Biochemist: The target is an AlpA family transcriptional regulator from Acuticoccus, possibly just one domain, and the binder is a nanobody.

Target: MERAVMDIDHNALRPITVQLKDAHKMIGIGRTSFYDLMKRPEFPRPVEIIPGRKSFVVSEIEQWVASRLAARGEAA

Starting binder: QVQLQESGGGLVQPGGSLRLSCAASGDTVSNYILGWYRQSPGKQRELVATIFLSGRTAHVYSVKGRFTISRENAKNAWYLQMNSLKPEDTGVYYCHAFRMSGDESWGQGTQVTVSS

This is the structural model for those sequences.
Amino acid sequence: MERAVMDIDHNALRPITVQLKDAHKMIGIGRTSFYDLMKRPEFPRPVEIIPGRKSFVVSEIEQWVASRLAARGEAA
Amino acid sequence: QVQLQESGGGLVQPGGSLRLSCAASGDTVSNYILGWYRQSPGKQRELVATIFLSGRTAHVYSVKGRFTISRENAKNAWYLQMNSLKPEDTGVYYCHAFRMSGDESWGQGTQVTVSS
């Protein structure tokens, strides 16, 4: 099934990246579960804005969440 | 486990507007990723709009600029304002609450019919 592409509302100021240590909070899971999620090839890859410091693009995580939500509708 | 009830569906002419409501009980909506889905006859249920845990919203491109999802924490509810309705928007609309820990609830659905 094709993943849904969502238009994310950018009307409020939000950071465009989130540090790896905090990214799990965006999807409401524990840090250990988040690291397991990072091993999946379909999950967004982090970027290194500063060497040795990994961050995620917020919209990529949100788009991944939206694609998982679309799949749940199809399974209903 | 959160319990959901939709309201606000109906029959409208093309170009008309409707506001769908989803009332939640048993838990607080701010703990969930919230959504609206729709299902047209013979098709799979598709995501229309969502509110992430951060409060940011997203809409599928086919409804962008016409539909707006919103949340009202004080009433433990969220909404879908649907403007400039088209016949292809016809379907059963379901509200949805989801927590990545596995908790999931669906409403029973409300019919939206857009016909001339």
């Amino acid at each position: 099934m094709e993943r849904a592409v969502m238009d994310i509302d950018h009307n409020a100021l939000r950071p465009i990246t989130v540090q790896l240590k905090d990214a799990h909070k965006m999807i409401g899971i524990g840090r250990t579960s988040f690291y397991d999620l990072m091993k999946r090839p379909e999950f967004p890859r982090p970027v290194e804005i500063i060497p040795g410091r990994k961050s995620f693009v917020v919209s990529e995580i949100e788009q991944w969440v939206a694609s998982r939500l679309a799949a749940r509708g199809e399974a209903a | 486990q959160v319990q959901l009830q939709e309201s606000g569906g109906g029959l409208v002419q093309p170009g008309g507007s409707l506001r769908l409501s989803c009332a939640a009980s048993g838990d607080t909506v701010s703990n969930y990723i919230l959504g609206w889905y729709r299902q047209s006859p013979g098709k799979q249920r598709e995501l229309v709009a969502t509110i992430f845990l951060s409060g940011r919203t997203a809409h599928v491109y086919s409804v962008k600029g016409r539909f707006t999802i919103s949340r009202e924490n004080a009433k433990n509810a969220w909404y879908l304002q649907m403007n400039s309705l088209k016949p292809e928007d016809t379907g059963v609309y379901y509200c949805h609450a989801f927590r990545m820990s596995g908790d999931e609830s669906w409403g029973q659905g409300t019919q939206v019919t857009v016909s001339s």

How does the binder sit?

Structural biologist: The complexes are models, so every structure and binding outcome is a prediction, not a measurement. Numbering runs sequentially along each chain, without an antibody scheme.

The binder's Ile33, Tyr37, Leu47, Thr50 and Phe98 gather around Leu69 on a target helix. In CDR2, Thr57 and His59 make backbone hydrogen bonds with Asp9 and Asp7 of a target strand. Binder Arg56, Lys64 and Glu104 form salt bridges with target Glu62, Asp7 and Arg72, respectively.

Biochemist: The first trial is Thr50→Ser in CDR2, where the threonine rests against target Met6 and Leu69. Does it weaken the interaction?

Structural biologist: Yes, the predicted interaction weakens, and no reliable pose emerges. Serine lacks threonine's methyl group, which probably helps cover those nonpolar side chains. The starting design remains the parent sequence, meaning the best so far.

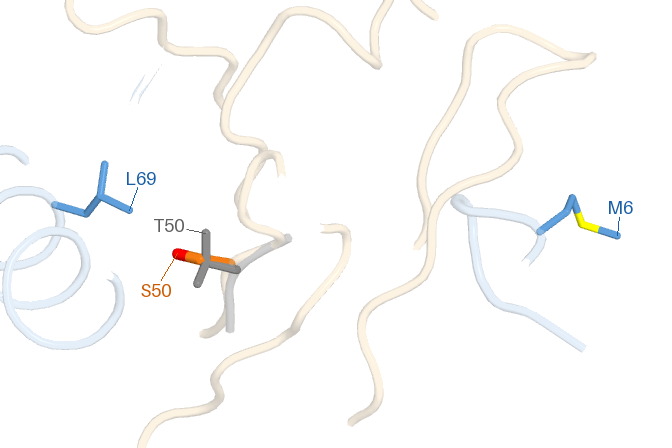
Thr50→Ser beside Met6 and Leu69, with the old side chain gray, the new one orange and target residues blue. Only one of the repeated predictions is pictured each time, with dashes for its possible hydrogen bonds; a bond that most other predictions lack is treated as absent in the text.

Biochemist: Next come Thr50→Ile, His59→Asn and Phe98→Gly together. On the target, Thr50 touches Met6 and Leu69, His59 bonds to Asp7, and CDR3's Phe98 lies against Leu69 and Arg72. Does complementarity improve?

Structural biologist: Yes, predicted binding improves, and this becomes the parent sequence. Ile50 contacts target Leu69, Asn59 keeps the backbone bond, and Gly98 only grazes target Arg72. Binder Arg45 and Arg99 gain hydrogen bonds to target Glu74 and Arg72, and binder Leu47 reaches target Ala66. The helix may settle in more closely, but this trial cannot credit any single mutation.

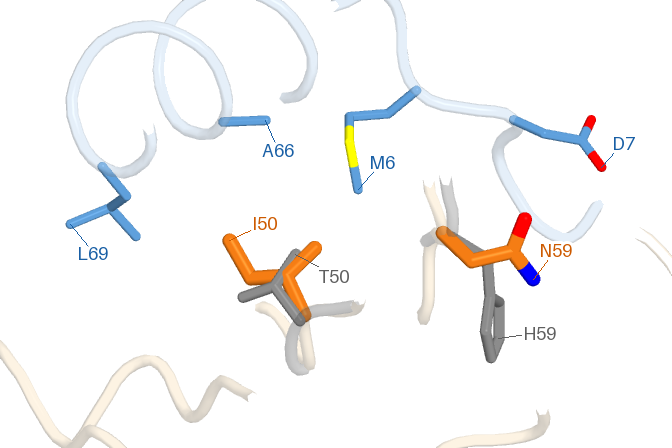
Thr50→Ile and His59→Asn, with target Met6, Asp7, Ala66 and Leu69.

Biochemist: Asn59 pairs with target Asp7 through its backbone. Does Asn59→Gly sacrifice binding strength?

Structural biologist: Yes, a great deal in the prediction, and the binder's placement becomes uncertain. Glycine has the same backbone groups, but its flexibility may loosen the segment that presents them.

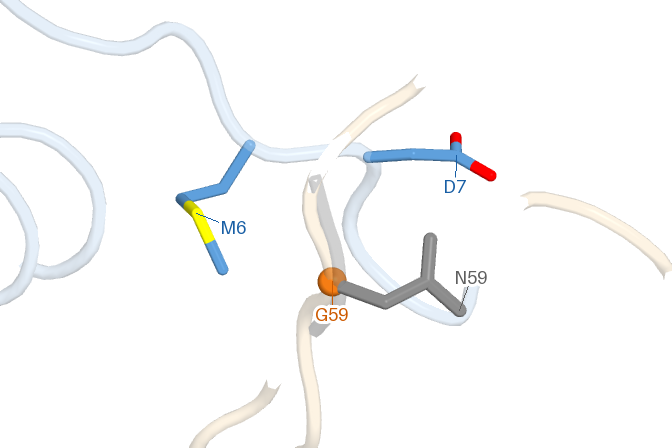
Asn59→Gly laid onto the parent sequence's pose, near target Met6 and Asp7.

Biochemist: Gly102 in CDR3 just brushes target Arg72. In your opinion, does Gly102→Glu push affinity up or down?

Structural biologist: Up, by prediction, so it is carried forward. Glu102 also just brushes that arginine, and binder Met100 loses contact with target Leu69. Long-range charge attraction might help, but the contacts don't explain the gain.

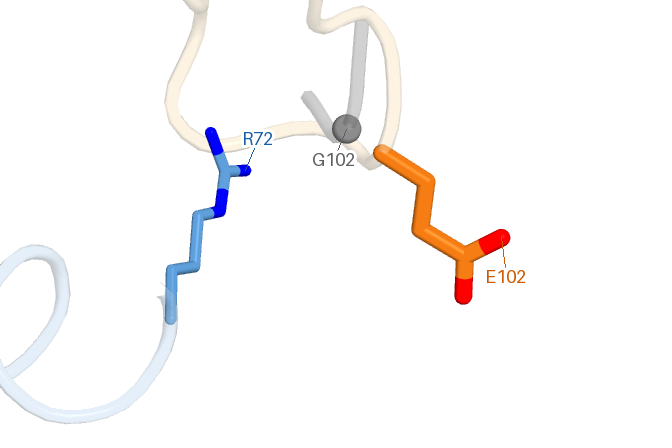
Gly102→Glu near target Arg72.

Biochemist: Now Phe52→Ile, Arg99→Gln and Glu104→Gly. Phe52 lies on target Glu62 and Val65, while Arg99's backbone and Glu104's charge both engage target Arg72. Is binding unchanged?

Structural biologist: No, predicted binding drops sharply, with no trustworthy pose. Losing the aromatic ring or the salt bridge could be responsible, but the three effects are inseparable.

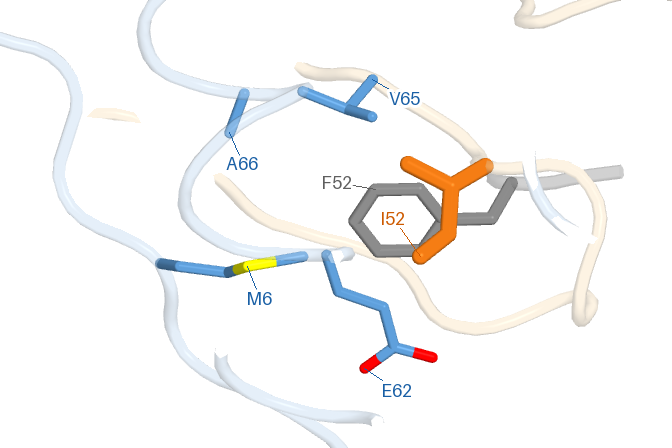
Phe52→Ile, with target Met6, Glu62, Val65 and Ala66.

Biochemist: How does Gly98→Phe look? It restores the original residue where glycine scarcely meets target Arg72.

Structural biologist: Poor: modelled binding deteriorates badly and the pose is unresolved. The ring fits in the starting design, so it may be crowded now that Ile50 also presses on target Leu69. In this background, glycine is clearly favored.

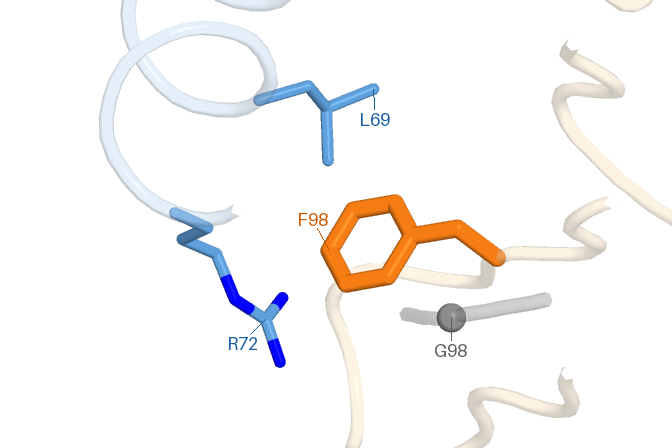
Gly98→Phe beside target Leu69 and Arg72.

Biochemist: Consider Ala58→Asn, Met100→Leu and Glu104→Asn. On the target, Ala58 touches Met6 and Ile8, Met100 touches Ile27, Trp64 and Arg68, and Glu104 pairs with Arg72. Does the interaction weaken?

Structural biologist: Yes, severely in the model, which finds no dependable arrangement. A polar group enters a nonpolar spot, a flexible side chain becomes branched, and a salt bridge is removed. Any of these might contribute.

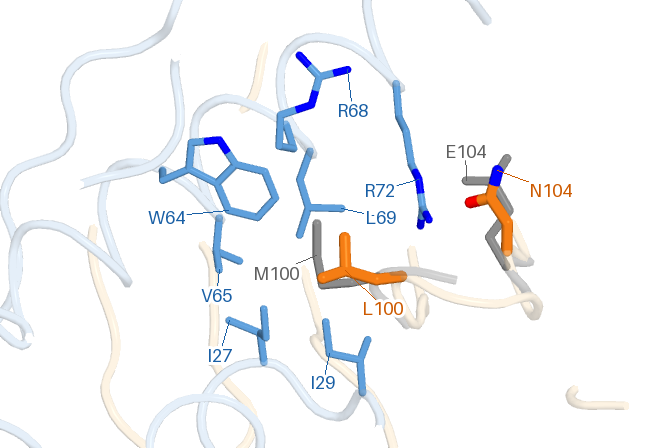
Met100→Leu and Glu104→Asn laid onto the parent sequence's pose, near target Ile27, Trp64, Arg68 and Arg72.

Biochemist: What about Phe52→Tyr, Ala58→Pro and Asp103→Phe? Phe52 covers target Glu62 and Val65, Ala58 meets target Met6 and Ile8, and Asp103 skims target Arg72. Is the fit better?

Structural biologist: No, computed binding is much worse, without a credible pose. Proline could distort the backbone between the binder's strand-pairing residues 57 and 59, though the other two mutations may share the blame.

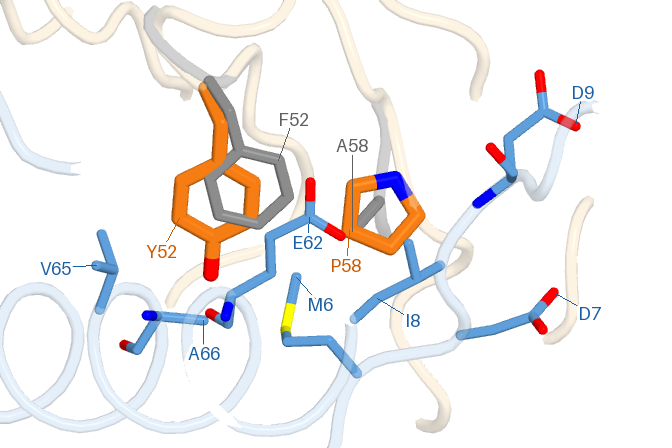
Phe52→Tyr and Ala58→Pro on the parent sequence's pose, with target Met6, Ile8, Glu62 and Val65.

Biochemist: Asn59→His returns the original residue to the backbone pairing with target Asp7. Does it cost any strength?

Structural biologist: No, predicted strength is about the same, and the parent sequence keeps Asn59. Histidine makes the same bond, as expected for a contact that uses the main chain.

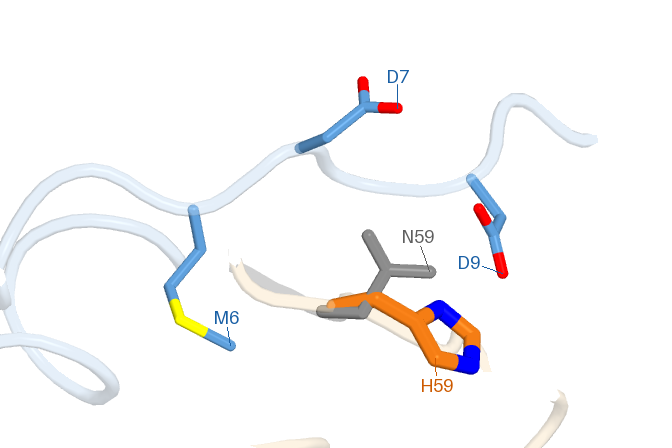
Asn59→His alongside target Met6, Asp7 and Asp9.

Biochemist: Met100 in CDR3 nestles against target Ile27, Trp64 and Arg68. Which way does Met100→Glu move affinity?

Structural biologist: Far down, according to the prediction, and the docking is uncertain. Despite the nearby arginine, this patch is largely hydrophobic, so burying a carboxylate there is probably costly.

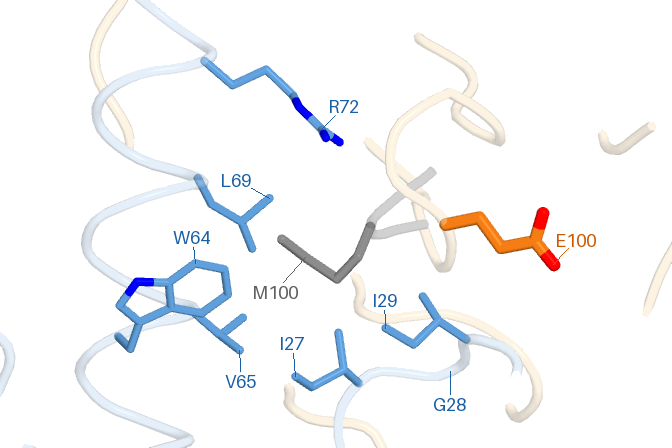
Met100→Glu, with target Ile27, Ile29, Trp64 and Leu69.

Biochemist: His96, at the base of CDR3, has only glancing contact with target Leu69 and Arg72. Does His96→Met leave binding as it is?

Structural biologist: No, predicted binding falls steeply. Met96 grazes only Leu69. Binder Ser54 gains a hydrogen bond to target Glu62 and Met100 regains target Leu69, but Ile50 loses that leucine, and the Arg45 and Arg99 bonds to the target disappear. Histidine may support the surrounding geometry while contributing little direct contact.

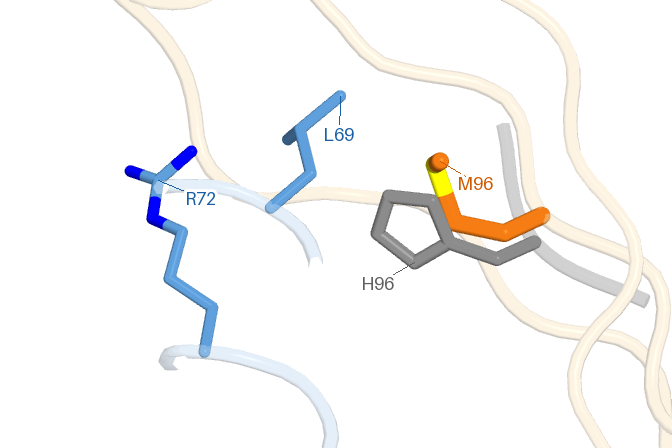
His96→Met near target Leu69 and Arg72.

Biochemist: Arg56 in CDR2 forms a salt bridge with target Glu62. How does Arg56→Val look?

Structural biologist: Unfavorable, with predicted binding worse. Valine leans on target Arg14 instead. It probably suffers from giving up the salt bridge without offering any polar interaction in exchange.

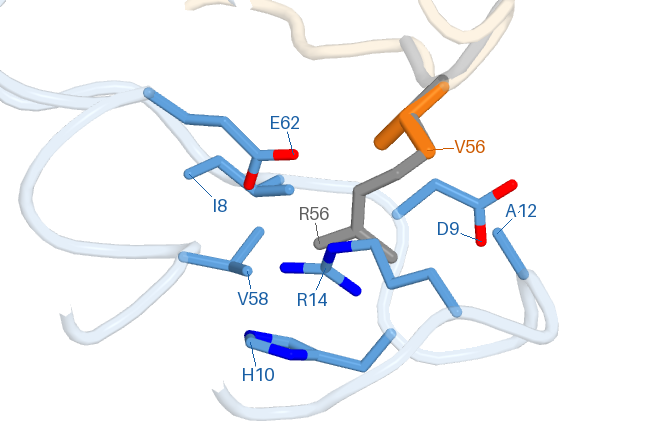
Arg56→Val, with target His10, Arg14 and Glu62.

Biochemist: Arg99 hydrogen-bonds to target Arg72 through its backbone. Does Arg99→Lys weaken the interaction?

Structural biologist: No, the modelled interaction is essentially unaffected, and Arg99 stays. Lysine preserves both the backbone bond and the charge, which likely explains the tolerance.

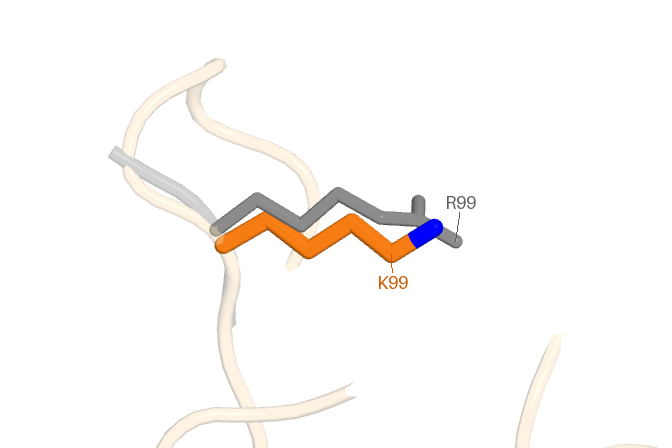
Arg99→Lys, with no target residue close enough to be drawn.

Biochemist: Leu53 in CDR2 sits against target Ile27. Does Leu53→Thr improve complementarity?

Structural biologist: No, predicted binding worsens greatly, and no convincing pose remains. Threonine is shorter and more polar, so it probably covers that isoleucine poorly.

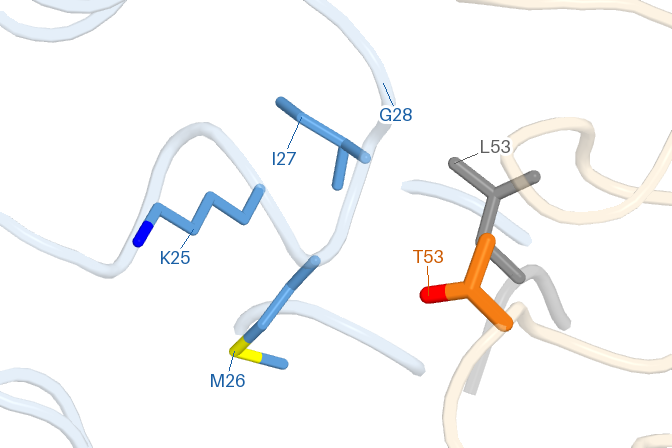
Leu53→Thr near target Lys25, Met26, Ile27 and Gly28.

Biochemist: Ile33 in CDR1 contacts target Leu69. Does Ile33→Phe sacrifice strength?

Structural biologist: No, predicted strength improves, giving a new parent sequence. The ring spans target Ile27, Val65 and Leu69, apparently filling a hydrophobic surface that isoleucine only partly reaches. Binder Trp106 gains target Arg72, Arg56 bonds to the backbone of target Asp9, and Met100 trades target Arg68 for Leu69. Binder Leu53 loses its contact with target Ile27.

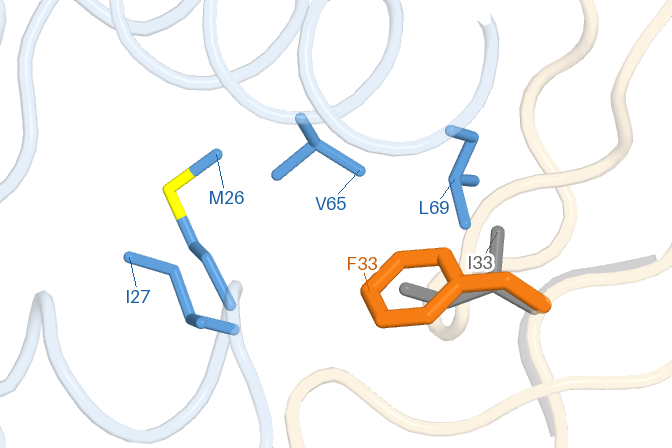
Ile33→Phe, with target Met26, Ile27, Val65 and Leu69.

Biochemist: Arg56 now bonds to target Asp9 and pairs with target Glu62, while lying against the like-charged target Arg14. Would you expect Arg56→Glu to raise or lower affinity?

Structural biologist: The prediction lowers it drastically, with no secure pose. Glutamate could be attracted to Arg14 or repelled by Glu62, and its reach may put the charge in an awkward place between them.

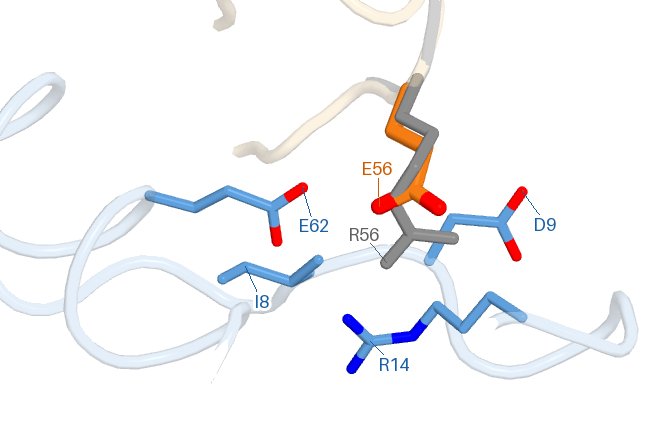
Arg56→Glu laid onto the parent sequence's pose, near target Asp9, Arg14 and Glu62.

Biochemist: And Arg56→Asp, replacing the same arginine among target Asp9, Arg14 and Glu62? Is binding unchanged?

Structural biologist: No, predicted binding goes up, and this becomes the parent sequence. Asp56 forms a salt bridge with target Arg14 and hydrogen bonds to target His10 and the Asn11 backbone, despite staying near Glu62. Binder Ser54 bonds to that glutamate, while Phe52 reaches target Ala66 and Leu53 regains target Ile27. Aspartate and glutamate share a charge, so the shorter reach probably makes the difference.

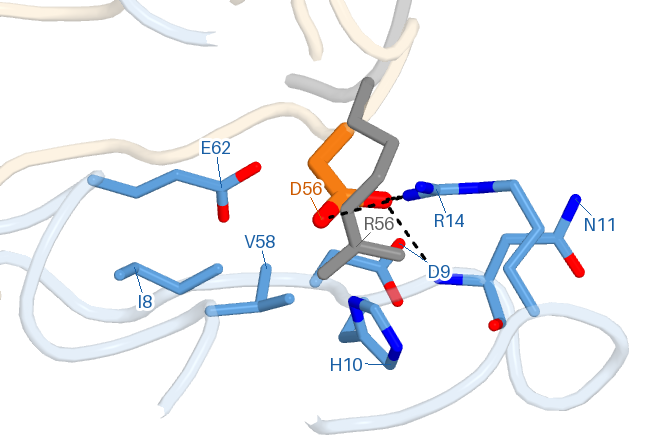
Arg56→Asp, with target His10, Asn11, Arg14 and Glu62.

Biochemist: In this background, Asn59 still pairs with the backbone of target Asp7. How does Asn59→His look here?

Structural biologist: Unremarkable, with predicted binding about level, so Asn59 stays. The backbone bond persists. Binder Ile50 gains target Met6 and Phe52 loses target Ala66, shifts that may offset each other.

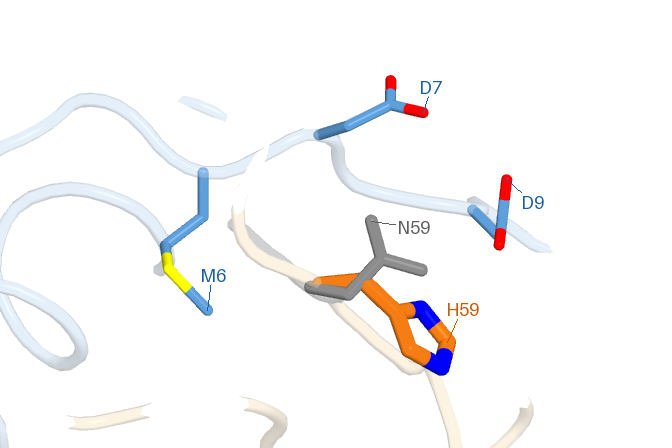
Asn59→His, with target Met6, Asp7 and Asp9.

Biochemist: Which design is best overall?

Structural biologist: The one carrying Ile33→Phe, Thr50→Ile, Arg56→Asp, His59→Asn, Phe98→Gly and Gly102→Glu. It is predicted to bind far better than the start, and its interface is modelled with confidence.

Final binder: QVQLQESGGGLVQPGGSLRLSCAASGDTVSNYFLGWYRQSPGKQRELVAIIFLSGDTANVYSVKGRFTISRENAKNAWYLQMNSLKPEDTGVYYCHAGRMSEDESWGQGTQVTVSS

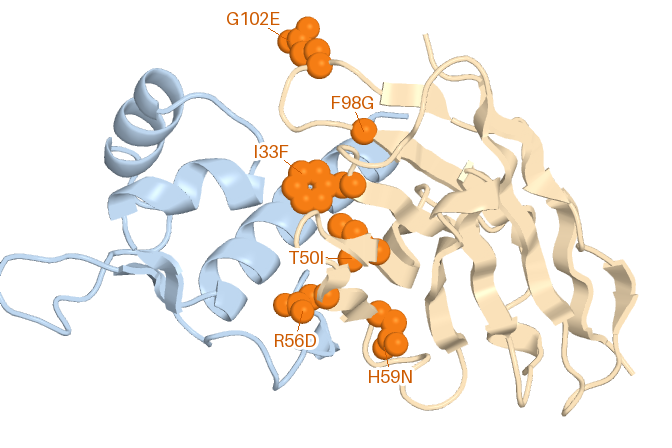
The whole final complex, with the target pale blue, the binder pale orange and side chains that differ from the start as orange spheres.

Biochemist: What does this target want from a binder?

Structural biologist: The predictions favor hydrophobic cover over target Ile27, Val65 and Leu69, supplied by the binder's Phe33, Ile50, Phe52, Leu53 and Met100, with framework Tyr37 and Leu47 along the same helix. They also favor backbone pairing from binder positions 57 and 59 to target Asp9 and Asp7, with Ala58 between them and either asparagine or histidine at 59.

Among the charges, they favor a short acid at binder position 56, facing target His10 and Arg14. Glu102 helps for unclear reasons, and arginine or lysine serves at 99. Binder Lys64 and Glu104 keep their salt bridges to target Asp7 and Arg72, though neither is tested alone. His96 and Gly98 are worth keeping despite their slight contact.

The predictions argue against small polar residues at binder positions 50 and 53, glycine at 59, methionine at 96, glutamate or valine at 56, glutamate at 100, and phenylalanine at 98 once Ile50 is present.